The target was H/ACA ribonucleoprotein complex subunit 2, from Bilateria.

Target sequence: MGKSKKEKRESQNLDDTQNSQDSKEVWEQKLKNMNAISKPLASRKLTKKLCKAIKKANGLKQTVKGIREVQKAVRKGGKGLVVFAGDISPIDVYCHMPVTCEEAGLPYCYVPSKEDIGSALGKTCCIIVMVKRHDDYADLYDELATAVSDLPMPL

Starting binder: DEIERERIRFYRRLFNRMVREARELIRESGAPDDPDYERSQEALAIFIQEFLRSIRIPPDLSLAELEAEKDSLIEEFKREFRAFLAEARRRQ

Predicted structure:
Amino acid sequence: MGKSKKEKRESQNLDDTQNSQDSKEVWEQKLKNMNAISKPLASRKLTKKLCKAIKKANGLKQTVKGIREVQKAVRKGGKGLVVFAGDISPIDVYCHMPVTCEEAGLPYCYVPSKEDIGSALGKTCCIIVMVKRHDDYADLYDELATAVSDLPMPL
Amino acid sequence: DEIERERIRFYRRLFNRMVREARELIRESGAPDDPDYERSQEALAIFIQEFLRSIRIPPDLSLAELEAEKDSLIEEFKREFRAFLAEARRRQ
């Protein structure tokens, strides 16, 4: 007789359903809110990995958040992987930042939703975050930086 | 193919550079904010994509030769975008 099933608090089933934002249906809804110029876009799978890296980095205080703060960090020679929310309007708020990243040689991409970036940071939303490399997640960071640098550009 | 990926990255850099240049040209024109902002962003993306499709970059150019062409491509884009803005103002 197993006491295992009930004493585990079917709360684990609740965990499995708590965030439908990872479902394909939720993903497709987020894509509908994106600006047409928010390119390159991470895939659904890459977006999950990016949010995981953001969360790990944030716990180690290895993130820079916000347009002015990221711009300042890059100006001072800071390095990192830069993630933009693709659903921000107007684009004038941030559209200079991809060029800033290109000039500094930094990998960057968009994910569909400012709420996903925010959630990874324990905040409601976030427009832009820079993730610094750190030994605790260096392999993940290096994988992501390469994948982001190689994202296709639909023409 | 490594060369193909580098050419894709080059087009990505051009696209994002052209977005910034186009927004600067719009701002310099002094036009008020477009009430149909979402459609204007779609039009910009289409304009840049069509421009990038229309340029004839020889497939055998090296990456160094591509980078050498970047500034002239940006200036050609700016010239065509200014004409686009002038035509749009005439209709509006």

Every structure and outcome here was computed, and none rests on a binding measurement.

The first variant made two changes to the binder, Arg20→Tyr and Pro32→Arg, and was expected to help greatly. On the first helix, Arg20 had rested against the target's His96 and Val99. Tyrosine kept both and added Cys95, suggesting that a flat ring suited this helical surface, while binder Arg17 gained a salt bridge to target Glu103. Loop position 32 made no steady contact either way, but the two changes were not separated. Both were carried forward in the new reference.

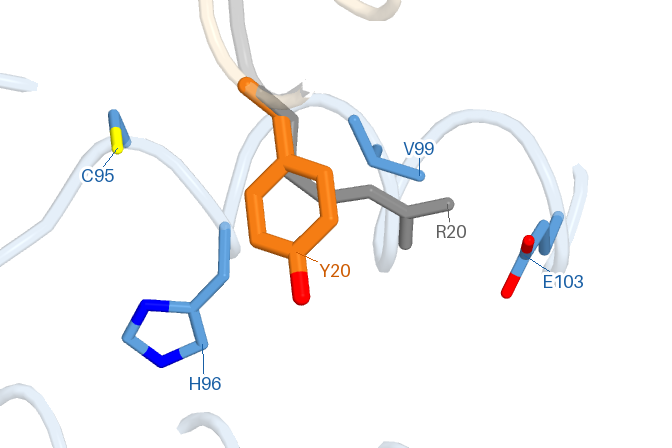
Arg20→Tyr near target Cys95, His96, Val99 and Glu103, with the old side chain gray, the new one orange and target residues blue. Here and below, any dashes link polar atoms that lie close in one sampled model; the description keeps to bonds found in a majority of the models.

Ile8→Asn with Leu52→Lys was expected to hurt badly. Asn8 kept isoleucine's contact with target Pro152 and added hydrogen bonds to the backbone of Leu151 and Met153. On the second helix, Leu52 had lain against the target's terminal Leu155, whereas lysine only grazed Pro154. Putting a charge beside this nonpolar tail was the likelier problem.

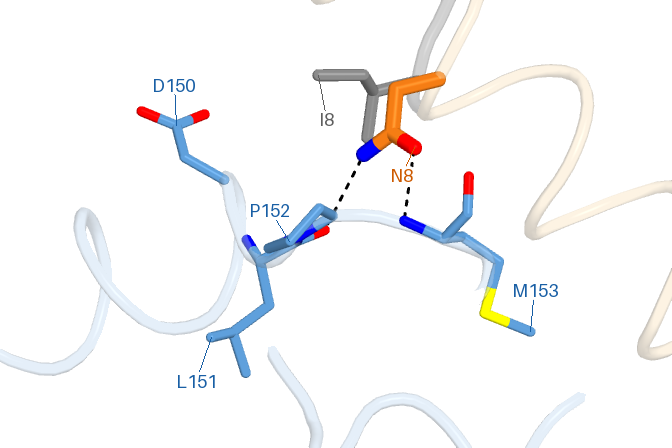
Ile8→Asn beside target Leu151, Pro152 and Met153.

Arg9→Asn and Leu44→Ser together were also expected to hurt considerably. Position 9 lost its salt bridge to target Asp150, position 44 lost a faint touch on Ile91, and binder Arg17 and Tyr20 both slipped off Val99. A small polar residue at 44 may have weakened the binder's own helix packing.

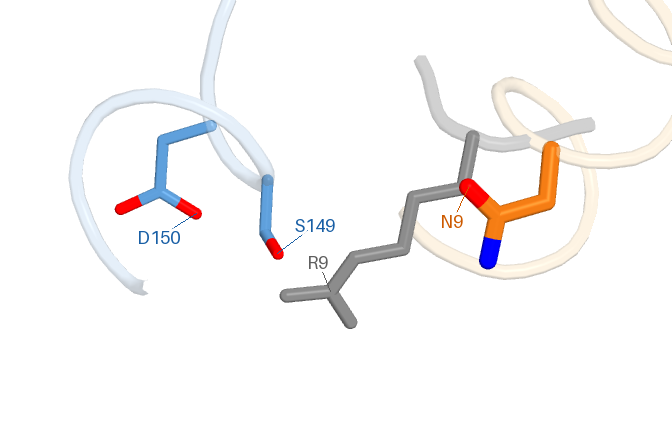
Arg9→Asn near target Ser149 and Asp150.

The next variant combined Arg13→Ile, Phe15→Tyr and Leu44→Lys, and was expected to hurt severely. Ile13 still leaned on target Glu102, though without arginine's complementary charge. Tyr15 kept the ring's contacts with Ile37, Lys39 and Met153 and added a hydrogen bond to the Ile37 backbone. Lys44 had no steady partner, and polar contacts from binder Arg9, Asn16 and Gln41 disappeared. No single cause stood out.

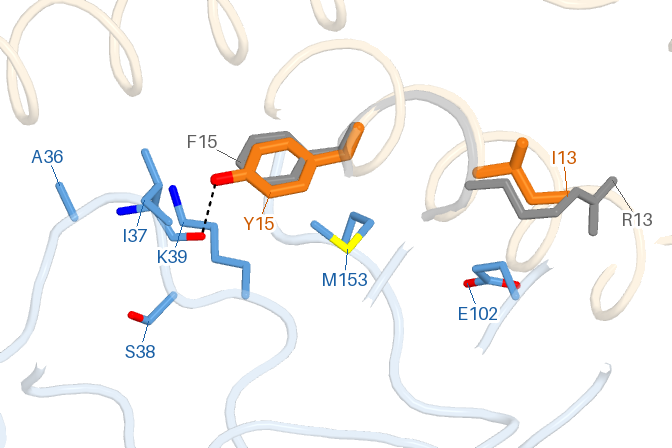
Phe15→Tyr and Arg13→Ile with target Ile37, Lys39, Glu102 and Met153.

Arg12→Thr, Arg17→Phe and Gln41→Ser were jointly expected to hurt a great deal. Arg12 had formed a salt bridge with target Glu102, hydrogen-bonded to the Ser149 backbone and lain against Pro40, Tyr108 and Met153. The much shorter threonine reached only Pro40 and Met153. Phe17 gave up the salt bridge to Glu103, and Ser41 kept a hydrogen bond to Asn35 but lost Ile91. Removing two positive charges from an acidic patch probably contributed.

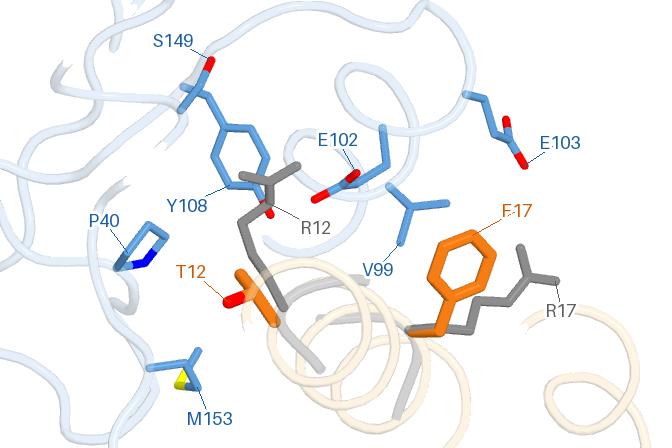
Arg12→Thr and Arg17→Phe near target Pro40, Glu102, Glu103 and Tyr108.

Phe15→Tyr returned with Gln41→Asn and Glu42→Met, a combination expected to hurt. Tyr15 again bonded to the target's Ile37 backbone, and Met42 firmed up a marginal contact with Ala36. Asn41, one carbon shorter than glutamine, lost both the hydrogen bond to Asn35 and the contact with Ile91, hinting that reach mattered there.

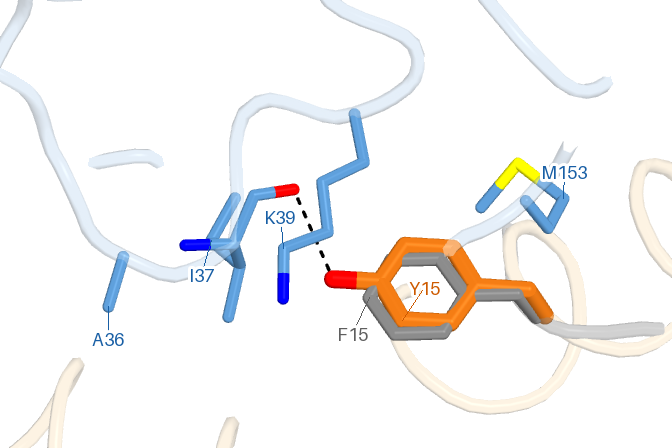
Phe15→Tyr among target Ile37, Lys39 and Met153.

With Tyr20→Trp, Leu44→Phe and Leu52→Met, the changes were expected to hurt heavily. Tryptophan touched only His96 of tyrosine's three target partners, Phe44 made no steady contact, and Met52 stayed on Leu155. The salt bridges from binder Arg9 and Arg12 were lost too. The bulkier rings may have shifted how the helices sat.

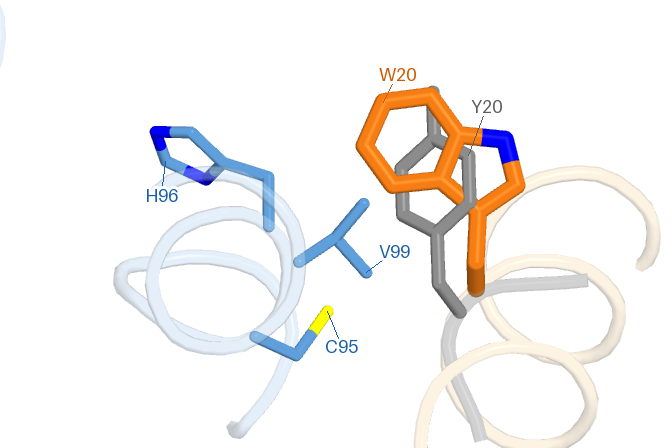
Tyr20→Trp beside target Cys95, His96 and Val99.

Arg5→His paired with Gln41→Phe was expected to hurt. Histidine touched target Asp150 as arginine had, though it would be mostly uncharged. Phe41 stayed against Ile91 but could not hydrogen-bond to Asn35, which suggested that nonpolar contact alone served this position less well.

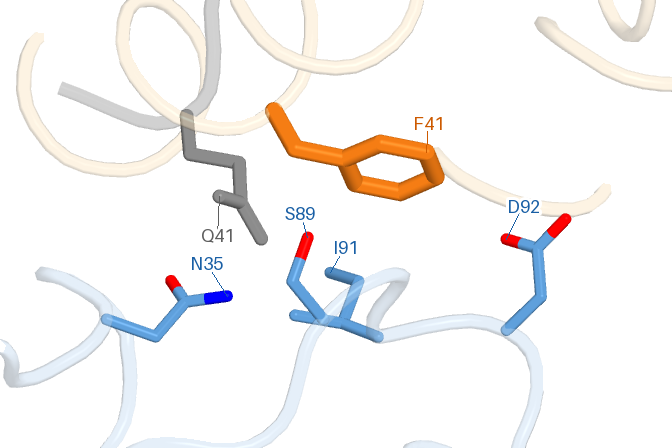
Gln41→Phe near target Asn35, Ser89 and Ile91.

Arg9→Gln with Asn16→Ala was expected to make little difference. Gln9 exchanged the salt bridge to target Asp150 for a hydrogen bond to the Ser149 backbone. Ala16 surrendered asparagine's hydrogen bonds to Lys39 and Tyr108 and nestled against Pro98 and Val99. Nearby, binder Arg12 traded its bond to Ser149 for backbone bonds to Tyr108, Val148 and Leu151, perhaps offsetting the losses. The reference stayed unchanged.

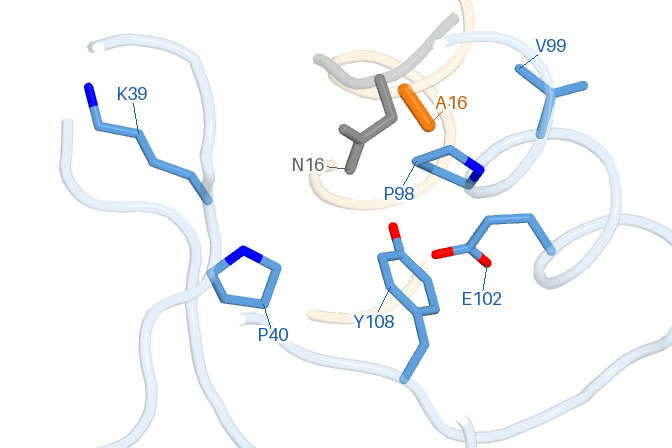
Asn16→Ala with target Lys39, Pro98, Val99 and Tyr108.

Asn16→Ala was then joined by Arg23→Val and Gln41→Glu, and this set was expected to help. Ala16 and Arg12 settled as in the previous variant. Val23 lost arginine's salt bridge to target Asp92 but still lay against Ile91, Asp92 and Cys95. Glu41 preserved glutamine's length and contacts, touched Pro90, and added hydrogen bonds to Ser89 and the Ile91 backbone. A carboxylate accepts such bonds well, making it a plausible contributor, although it was not tested alone. All three changes entered the reference.

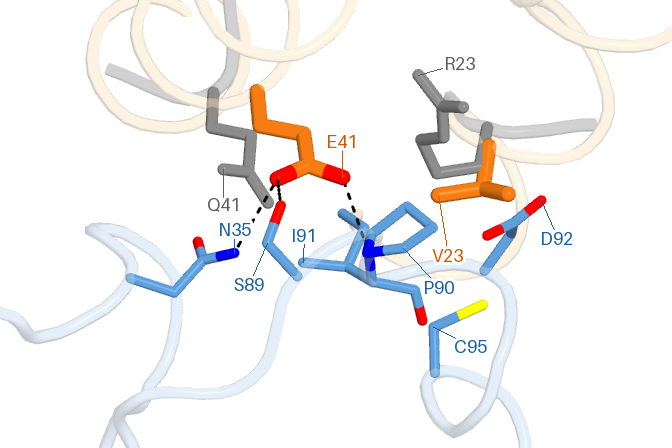
Gln41→Glu and Arg23→Val near target Asn35, Ser89, Ile91, Asp92 and Cys95.

Asp34→Ser, Glu38→Arg and Ser72→Gly were expected neither to help nor to hurt. Position 34 in the loop and position 72 on the third helix had no steady target contact, and position 38 merely brushed Ser89 with either charge.

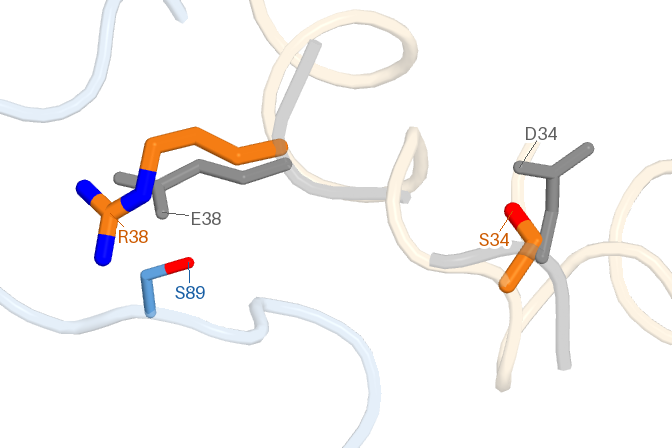
Glu38→Arg and Asp34→Ser, shown with target Ser89.

Arg12→Glu with Arg13→Val was expected to hurt sharply. Glu12 retained the contacts with target Pro40, Tyr108 and Met153, but lost all three backbone hydrogen bonds and placed a negative charge beside Glu102, against which Val13 still rested. Repulsion in place of a salt bridge was the most likely explanation.

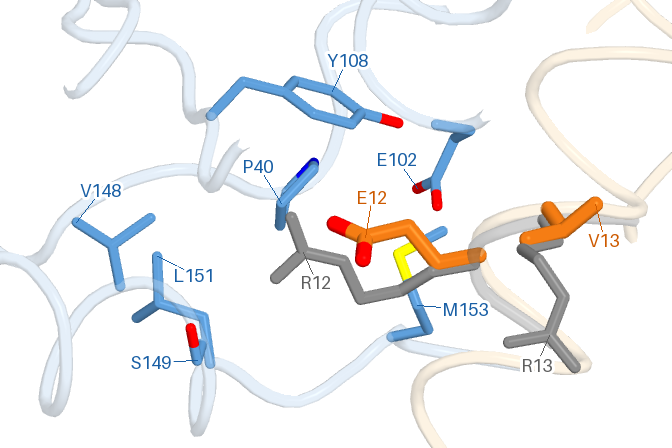
Arg12→Glu and Arg13→Val near target Glu102, Tyr108, Val148 and Leu151.

Tyr11→Phe and Leu52→Met were expected to leave things much as they were. Both positions withdrew from target Leu155 and only skimmed Met153, and binder Arg9 lost its salt bridge. These contacts seemed dispensable, at least while positions 11 and 52 stayed nonpolar.

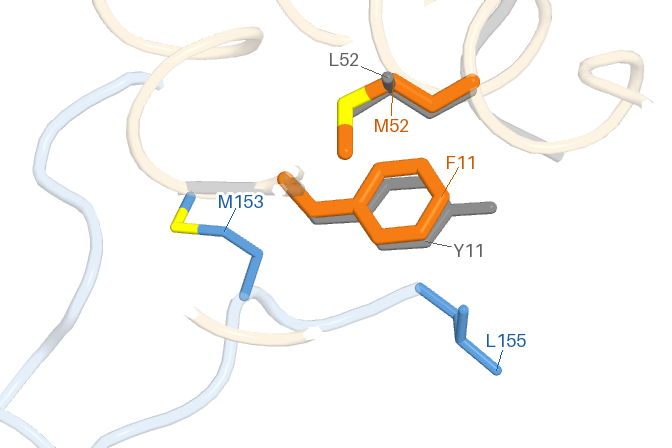
Tyr11→Phe and Leu52→Met beside target Met153 and Leu155.

For Ile8→Asn with Tyr11→Phe, no real effect was expected. Asn8 again bonded to the backbone of target Leu151 and Met153, while Phe11 lay on Met153 and Leu155. Since Asn8 was tolerated here, Lys52 became the stronger suspect in the second variant.

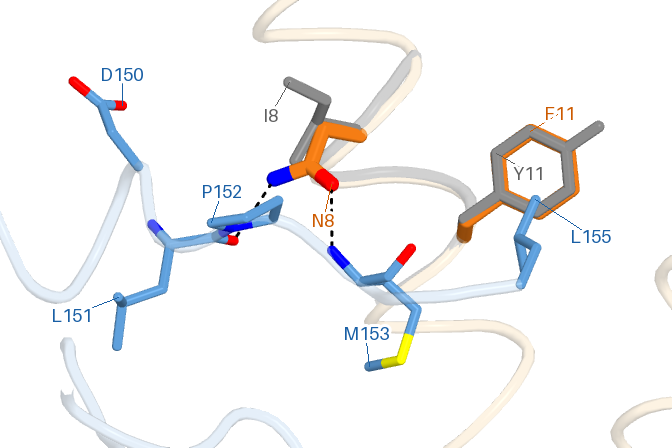
Ile8→Asn and Tyr11→Phe along target Leu151, Pro152, Met153 and Leu155.

Phe15→Asn, Val23→Phe and Ile46→Ala were expected to have little net effect. Asn15 kept target Met153 but let go of Ile37 and Lys39. Phe23 added Ile37 to valine's contacts, possibly compensating, and position 46 had no steady contact before or after.

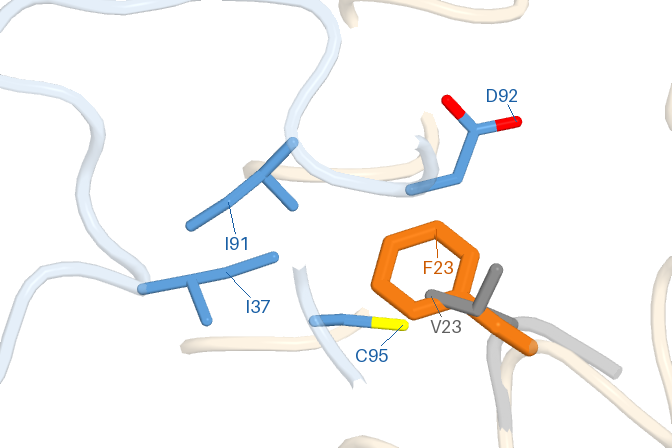
Val23→Phe among target Ile37, Ile91, Asp92 and Cys95.

Phe15→Asn and Val23→Phe, this time with Lys70→Phe, were again expected to change little. Position 70 made no steady contact, and Asn15 held only target Met153. Here Phe23 did not reach Ile37, so that contact could not explain why losing the ring at 15 was tolerated.

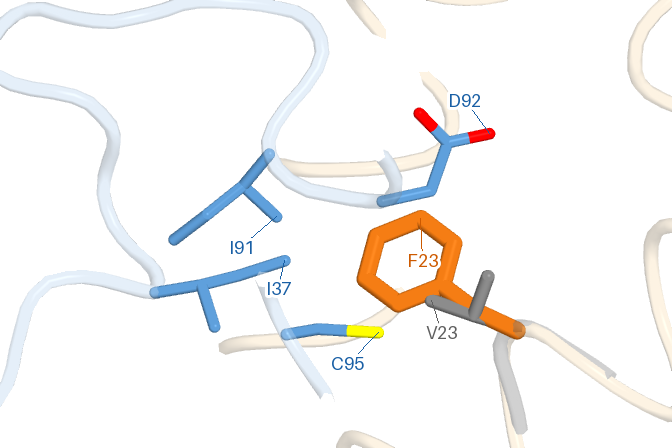
Val23→Phe with target Ile37, Ile91, Asp92 and Cys95.

The best design was therefore the tenth variant, carrying Asn16→Ala, Arg20→Tyr, Arg23→Val, Pro32→Arg and Gln41→Glu. It was expected to be a large improvement on the start, and its interface was predicted with confidence. In it, binder Arg27 and Arg32 both formed salt bridges to target Asp92.

Final binder: DEIERERIRFYRRLFARMVYEAVELIRESGARDDPDYERSEEALAIFIQEFLRSIRIPPDLSLAELEAEKDSLIEEFKREFRAFLAEARRRQ

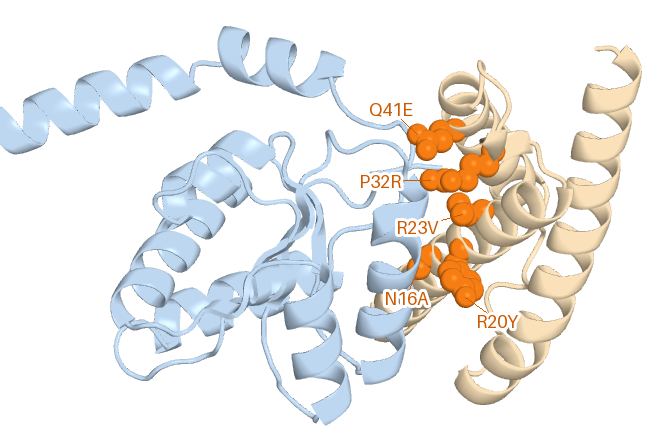
The final complex, with the target pale blue, the binder pale orange and side chains that differ from the start as orange spheres.

The predictions favored a first helix presenting arginines to the target's acidic residues, above all binder Arg12, which paired with Glu102 and donated hydrogen bonds to the surrounding backbone. Arg13 and Arg17 lay beside the same patch, while the salt bridge from Arg9 to Asp150 appeared optional. Along the target helix from Ile91 to Val99, they favored a small residue at binder position 16, tyrosine at 20 and a nonpolar side chain at 23. On the second helix, glutamate at 41 had the reach and hydrogen-bond acceptors for target Asn35, Ser89 and the Ile91 backbone.

Because changes always came in groups, the cautions remain inferences. The predictions argued against a short or acidic residue at binder position 12, tryptophan at 20, a shorter or aromatic residue at 41, and lysine at 52 beside the target's nonpolar tail. Every variant that replaced Leu44 also fared much worse, despite that residue's modest contact with the target.